Designing a nanobody against an IclR helix-turn-helix protein

The target is an IclR helix-turn-helix domain-containing protein from Bradyrhizobium, possibly just one domain of it: MPQQPPKLYYIARLWIELSQQLERTMIPSTRARPSARSGLVQVGTAVFIGTVEDRPMTATNVADYIGIPRSTVIRHLRTLRRDGRVQEIGGALYRTSSRQLERMLRQDHRTAVKLVRSTSERLSRS

The starting nanobody, numbered sequentially along its chain, is: DVQLQASGGGSVQAGGSLRLSCVASQNISDFVRLGWYRQVPGSQRERVALILRDYIMYAGSVEGRFTISRDNAKNSIYLQMNNLKPEDSAVYYCRAIDDNDYWGQGTQVTVSS

Modelled complex:
Amino acid sequence: MPQQPPKLYYIARLWIELSQQLERTMIPSTRARPSARSGLVQVGTAVFIGTVEDRPMTATNVADYIGIPRSTVIRHLRTLRRDGRVQEIGGALYRTSSRQLERMLRQDHRTAVKLVRSTSERLSRS
Amino acid sequence: DVQLQASGGGSVQAGGSLRLSCVASQNISDFVRLGWYRQVPGSQRERVALILRDYIMYAGSVEGRFTISRDNAKNSIYLQMNNLKPEDSAVYYCRAIDDNDYWGQGTQVTVSS
């Protein structure tokens, strides 16, 4: 019988495919170059997590959390603000805008949930 | 602008209950986030309970004892506080969040031993 793929293969597939789902959620339309989209998704996702937890983040907090340079985070925050995804509030804090948050929470995220569940099942068999 | 009127605070002995109410001047269904916060003098306001659309989150210290709810028809949110402890003593503020932050004036809760 053929050998099963290594666990890392399933994890890597999950990361790529889940990142594509998060891109559609976090930056459904942007004029950013394709090379910048991964950074936009990471920054947007970090800000969203802080928003849900009611712990708005500074650019420094985001940079520390996701491990990319603060100057890069600031550039991405500027793009996300321009596109209506995040808002700056007092004290140079950022949160997901209410319009964007409403749109994201109305989605059922069925595809992303299936990706996570199916990967978990495959890892259990390996 | 949105006005929030909080009420229902008071003094109770430990183990007692209180129900806080917050009435909004406009339709609360317009807000993605509605919540209750509390503040002890000299500390930052802390989140007690938050409604995020259809999801509810509680601070760990109050989970199982406090219940947040809303009544869209009455433009009101509530906080039912059971099994109160002295450490729950604080000024309680309701909050409504859209692209702006709106805060109620606060209502004092005092729990004696």
């Amino acid at each position: 019988m053929p050998q099963q793929p290594p666990k890392l293969y399933y994890i890597a597939r999950l990361w790529i495919e889940l990142s594509q789902q998060l891109e559609r959620t976090m930056i459904p339309s942007t004029r950013a170059r394709p090379s910048a989209r991964s950074g936009l998704v990471q920054v947007g996702t970090a800000v969203f997590i802080g928003t849900v937890e009611d712990r708005p983040m500074t650019a420094t907090n985001v940079a520390d959390y996701i491990g990319i340079p603060r100057s890069t985070v600031i550039r991405h925050l500027r793009t996300l603000r321009r596109d209506g995804r995040v808002q700056e509030i007092g004290g140079a804090l950022y949160r997901t805008s209410s319009r964007q948050l409403e749109r994201m929470l109305r989605q059922d995220h069925r595809t992303a949930v299936k990706l996570v569940r199916s990967t978990s099942e495959r890892l259990s068999r390996s | 602008d949105v006005q929030l009127q909080a009420s229902g605070g008071g003094s109770v002995q430990a183990g007692g209950s209180l129900r806080l109410s917050c009435v909004a001047s406009q339709n609360i269904s317009d807000f993605v986030r509605l919540g209750w916060y509390r503040q002890v003098p000299g500390s930052q306001r802390e989140r007690v309970a938050l409604i995020l659309r259809d999801y509810i989150m509680y601070a760990g210290s109050v989970e199982g004892r406090f219940t947040i709810s809303r009544d869209n028809a009455k433009n009101s949110i509530y906080l039912q506080m059971n099994n109160l402890k002295p450490e729950d003593s604080a000024v309680y503020y309701c909050r409504a969040i859209d692209d702006n932050d709106y805060w109620g004036q606060g209502t004092q809760v005092t729990v004696s031993s």

All structures and binding effects here are predictions, and none is an experimental measurement.

Round 1 changes D to P at position 101, in the binder's CDR3, and gives a large predicted loss. The aspartate forms a salt bridge with target R95, while the proline variant cannot be placed on the target reliably. Proline removes the charge and restricts the backbone, and either could matter. The starting design remains the reference, the best so far.

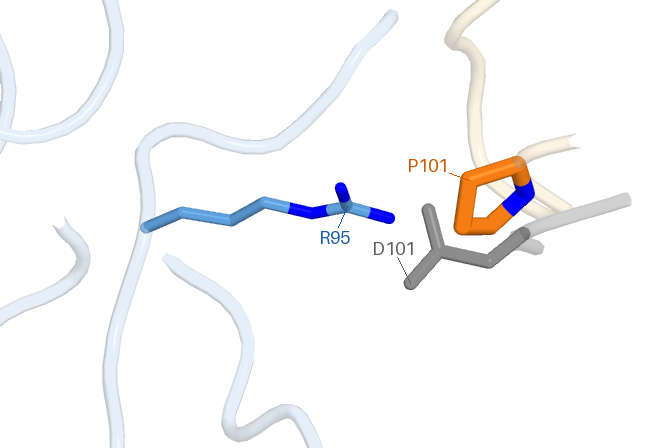
D to P at position 101 beside target R95, with the old side chain in gray, the new one in orange and target residues in blue. These views use one predicted model apiece and draw its polar contacts as dashes; the description keeps to bonds found in a majority of the models.

Round 2 combines D to S at position 98 with D to Q at position 99, and is computed to be strongly unfavorable. In the reference, these CDR3 residues both hydrogen bond to target S98, and binder D99 also bonds to target Q87 through its backbone. The variant has no dependable binding geometry, and the two effects cannot be separated.

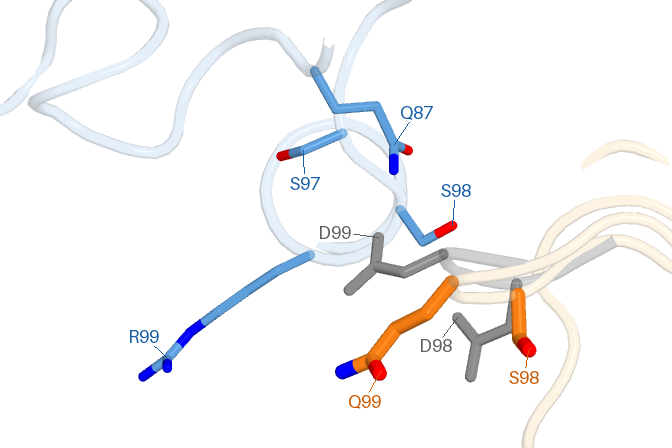
D to S at position 98 and D to Q at position 99, with target Q87, S97, S98 and R99.

Round 3, M to Y at position 57 in CDR2, brings a predicted gain and becomes the reference. The methionine rests against target V52, yet the tyrosine makes no lasting contact. The benefit may be indirect: binder R47 picks up a hydrogen bond to the backbone of target V52, and binder Y55 now lies against target H109 and hydrogen bonds to it.

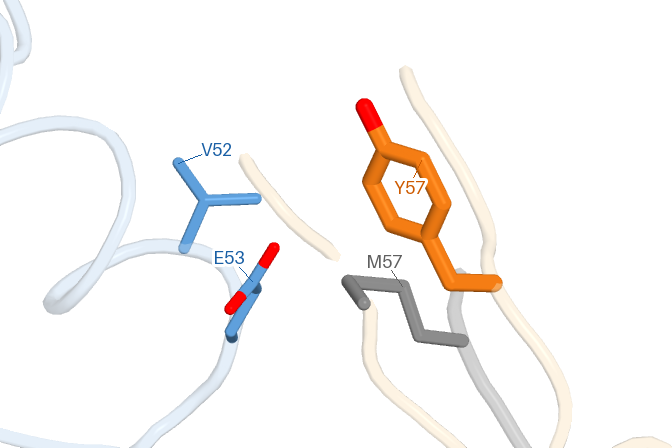
M to Y at position 57, with target V52 and E53.

In round 4, D to E at position 101 produces a predicted loss. Glutamate keeps the negative charge but only grazes target R95, where aspartate makes a salt bridge. The extra methylene probably puts the carboxylate out of position, so charge alone seems insufficient.

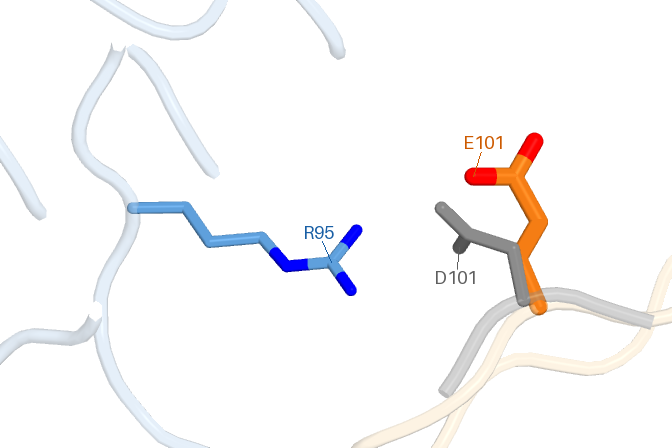
D to E at position 101, with target R95.

Round 5 substitutes R to L at position 53 in CDR2, which is computed to be favorable. The arginine lies against target E102 and L105 and forms a salt bridge with E102. Leucine gives up that bridge but touches both residues and target R106 as well. A nonpolar group plausibly suits this helix face, where even the charged side chains offer hydrocarbon stems. This design becomes the reference.

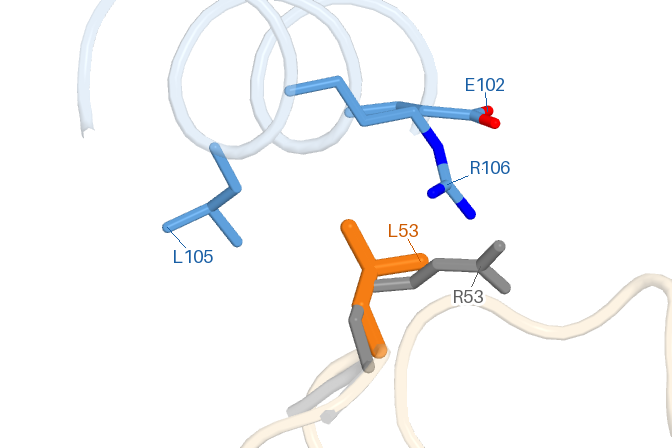
R to L at position 53, with target E102, L105 and R106.

Round 6 pairs Y to Q at position 55 with D to V at position 99, for a large predicted loss. The CDR2 tyrosine covers target L105 and H109, and the CDR3 aspartate makes its backbone bond to target Q87. With both replaced, no trustworthy complex emerges, leaving it unclear which matters more.

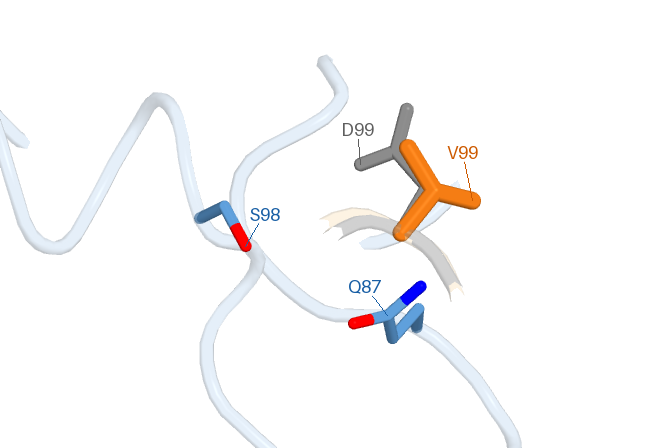
D to V at position 99, with target Q87 and S98.

Round 7 makes three substitutions: R to Y at position 33, Y to I at position 55 and D to Y at position 99. Together they are computed to be strongly unfavorable. In CDR1, the new Y33 loses the arginine's hydrogen bond to the target T51 backbone and its contact with target L101, only brushing target T51 and D54. Binder I55 still touches target H109 but loses that hydrogen bond and the contact with L105. Binder Y99 makes backbone bonds to target Q87 and R95, which apparently do not compensate.

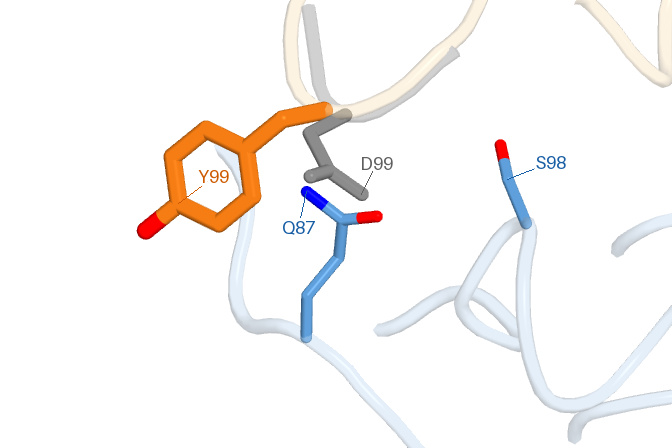
D to Y at position 99, with target Q87 and S98.

With L to E at position 53, round 8 gives a large predicted loss. The leucine's fit against target E102, L105 and R106 gives way to an uncertain placement of the whole binder. Glutamate could in principle pair with R106, but it would also put a negative charge beside E102 and cover L105 poorly.

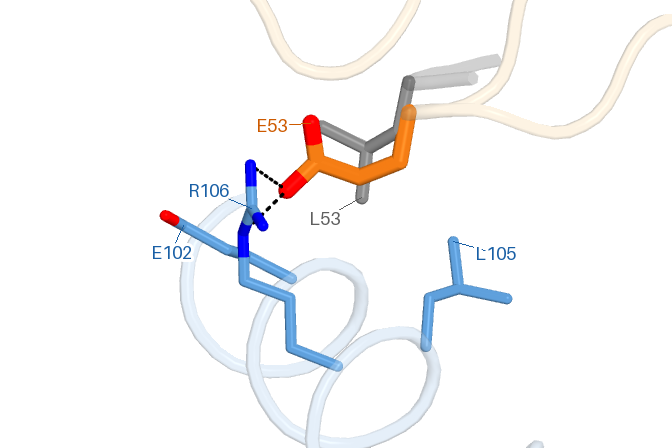
L to E at position 53, with target E102, L105 and R106.

Round 9 tries V to T at position 32 in CDR1, and the prediction is essentially unchanged. Valine touches target S98 and L101. The similarly shaped threonine stays against S98 and hydrogen bonds to it but loses L101, which looks like an even trade. The reference keeps valine.

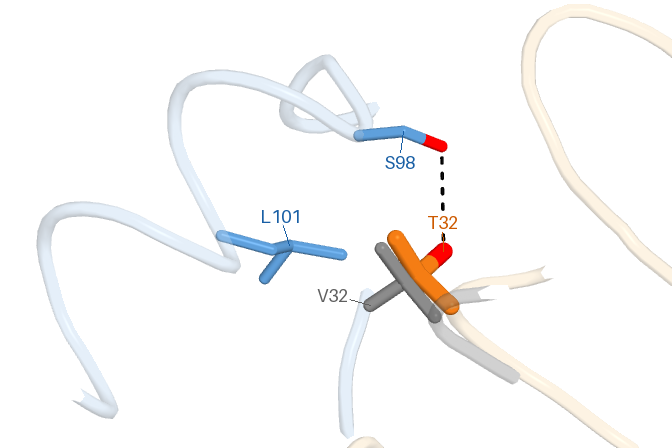
V to T at position 32, with target S98 and L101.

Round 10 joins R to F at position 95 with D to F at position 98, both in CDR3, and the result is a predicted loss. Binder R95 forms a salt bridge with target D54, whereas F95 has no persistent contact. Binder F98 keeps the backbone bond to target S98 and adds packing against S98 and R99, but binder D99 loses its bond to target Q87. The lost polar contacts may outweigh the added packing.

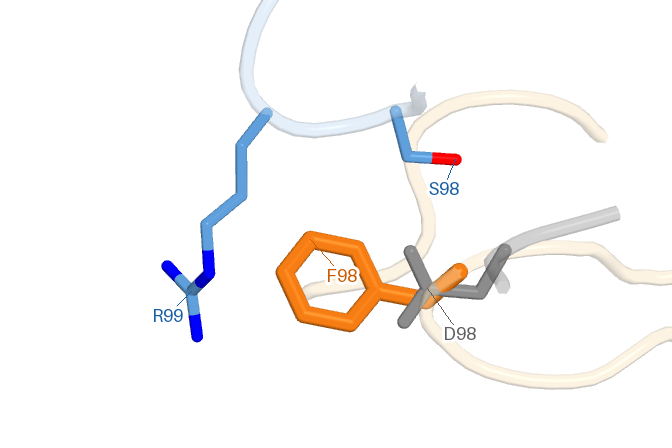
D to F at position 98, with target S98 and R99.

Round 11, L to Y at position 53 plus R to N at position 95, is computed to be strongly unfavorable. The complex is too uncertain to read contacts from. Tyrosine may be too bulky for the leucine's place against target E102, L105 and R106, and asparagine cannot make the salt bridge to target D54, but neither is tested alone here.

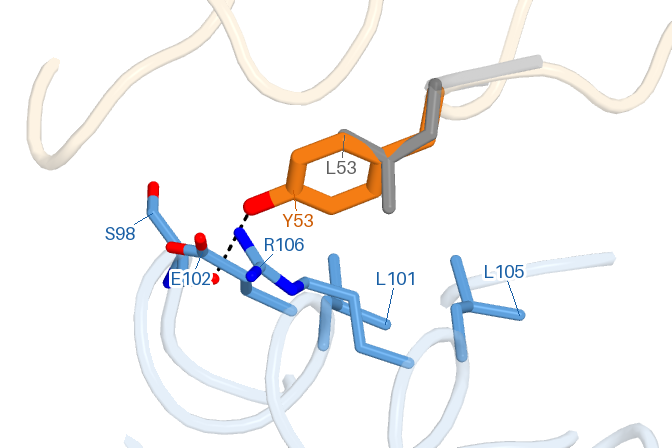
L to Y at position 53, with target S98, L101, E102, L105 and R106.

Round 12 makes D to V at position 99 on its own and yields a large predicted loss. The backbone bond to target Q87 survives, so the contacts do not explain the result. This substitution could by itself account for round 6, which therefore says little about glutamine at position 55.

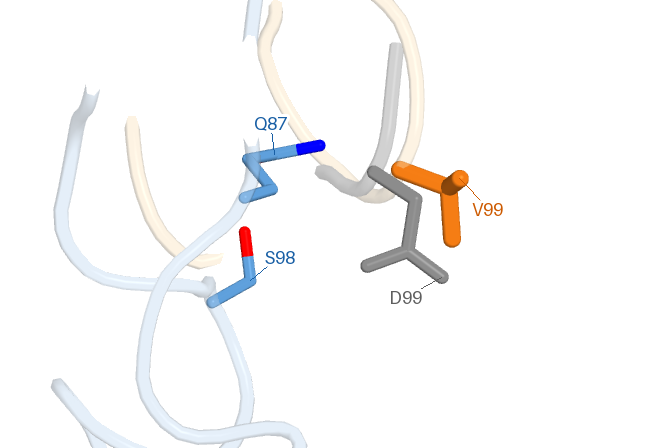
D to V at position 99, with target Q87 and S98.

In round 13, R to Q at position 33 and Y to F at position 55 deliver a predicted gain. Binder Q33 keeps the contact with target L101, drops the bond to the T51 backbone and no longer holds a positive charge near target R95. Binder F55 still covers target L105 and H109 without the tyrosine's hydrogen bond, and binder R47 gains contact with target D54. Relief of charge repulsion may help, though neither substitution is isolated. Both enter the reference.

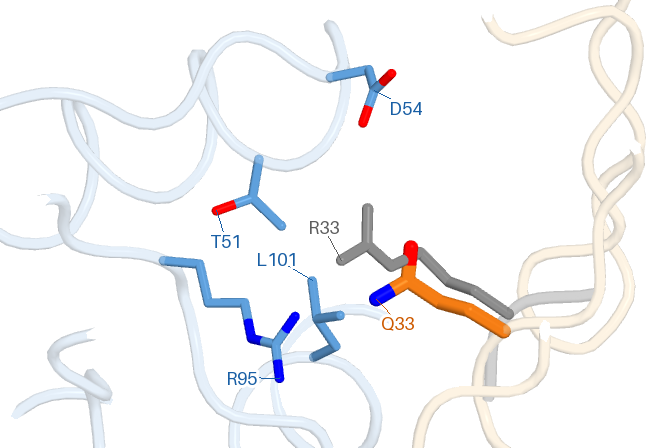
R to Q at position 33, with target T51, D54, R95 and L101.

Round 14, R to S at position 95, is computed to be unfavorable. Serine makes no sustained contact, so the salt bridge to target D54 disappears, and binder Y37 also loses its hold on that aspartate. Binder V32, Q33 and L52 shift their contacts along the target helix. The arginine's bridge thus appears worth its closeness to the like-charged target R95.

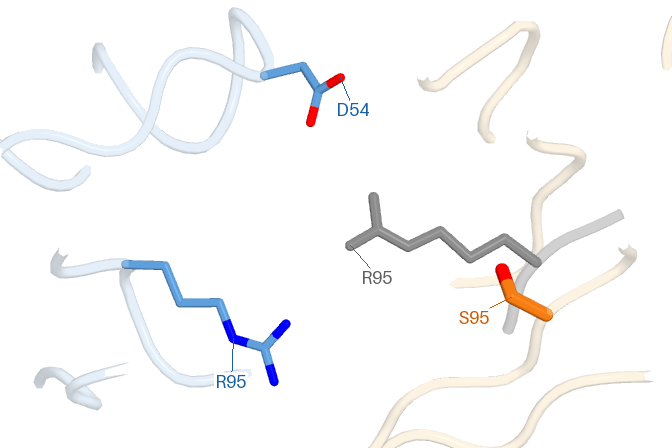
R to S at position 95, with target D54 and R95.

Round 15 combines L to V at position 53, Y to L at position 57 and D to Y at position 98, for a predicted gain. Binder V53 retains target E102, L105 and R106 and adds L101. Binder L57 just skims target V52, while Y98 keeps the backbone bond to target S98 and now packs against it too. Binder D54 gains a salt bridge with target R106, and binder V32 and L52 extend their helix contacts, although binder Y37 loses its hydrogen bond to target D54. A closer fit to the helix may explain the gain, and all three substitutions join the reference without individual credit.

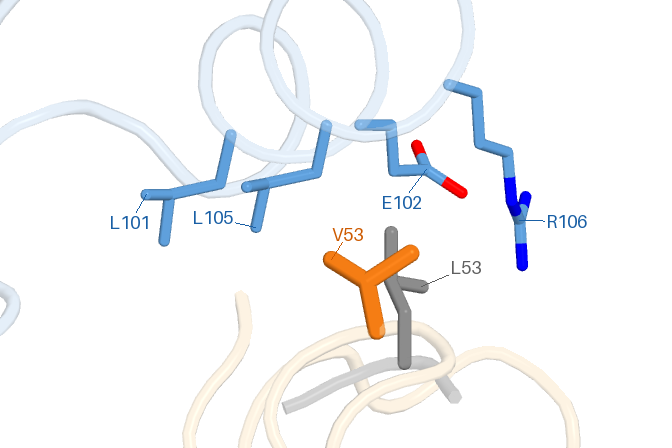
L to V at position 53, with target L101, E102, L105 and R106.

Round 16 pairs D to L at position 54 with D to G at position 101 and is computed to be strongly unfavorable. Binder L54, in CDR2, touches target R106 but cannot form the aspartate's salt bridge, and G101 loses the bridge to target R95. New hydrogen bonds from binder Q33 and Y37 do not make up the difference. Removing both charge pairs is the likely cause.

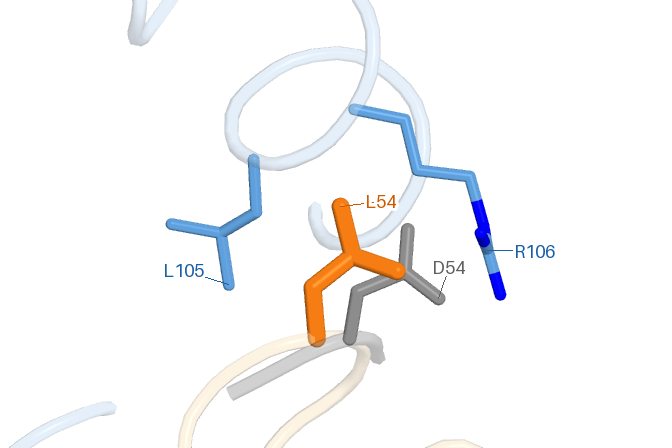
D to L at position 54, with target L105 and R106.

In round 17, V to S at position 53 causes a large predicted loss. Valine nestles against target L101, E102, L105 and R106, whereas serine only glances L105. It is probably too small and polar to cover this patch.

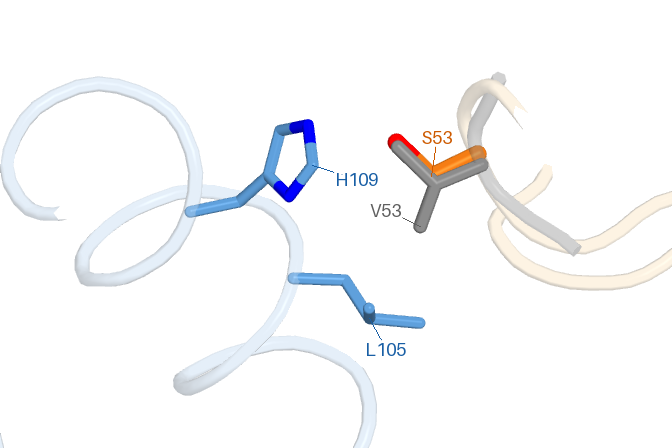
V to S at position 53, with the old binder laid onto the new pose and target L105 and H109 drawn.

The best design overall comes from round 15. It carries Q33, V53, F55, L57 and Y98, has a confidently modelled interface and shows a large predicted gain over the start.

Its sequence is: DVQLQASGGGSVQAGGSLRLSCVASQNISDFVQLGWYRQVPGSQRERVALILVDFILYAGSVEGRFTISRDNAKNSIYLQMNNLKPEDSAVYYCRAIYDNDYWGQGTQVTVSS

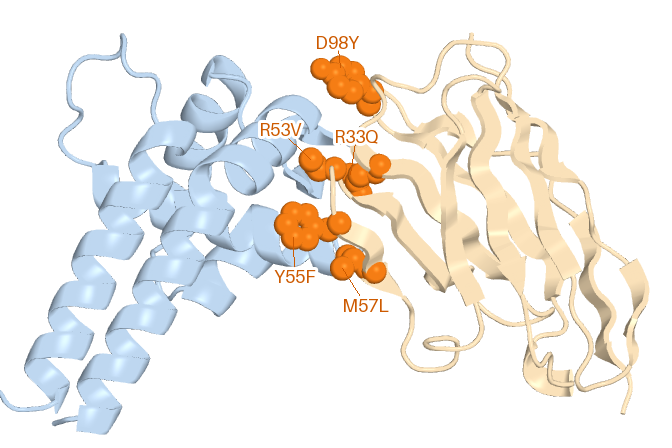
The final complex, with the target in pale blue, the binder in pale orange and side chains that differ from the start as orange spheres.

The predictions favor a binder that covers the target helix from S98 to H109 with mostly nonpolar side chains. Binder position 53 is central and does best with valine or leucine, flanked by L52 and an aromatic ring at 55 over target L105 and H109. Position 32 accepts valine or threonine. Neutral glutamine at 33 and tyrosine at 98 fit well, though they are supported only in combinations, and position 57 seems to need little direct contact.

Around that patch, the predictions favor keeping the salt bridges from binder R95 to target D54 and from binder D101 to target R95, and probably the one from binder D54 to target R106. Aspartate at binder position 99 is also worth keeping, since every design that replaces it shows a large predicted loss. The things to avoid are a charged or small polar residue at 53, an uncharged one at 95, and replacing D101, even with glutamate.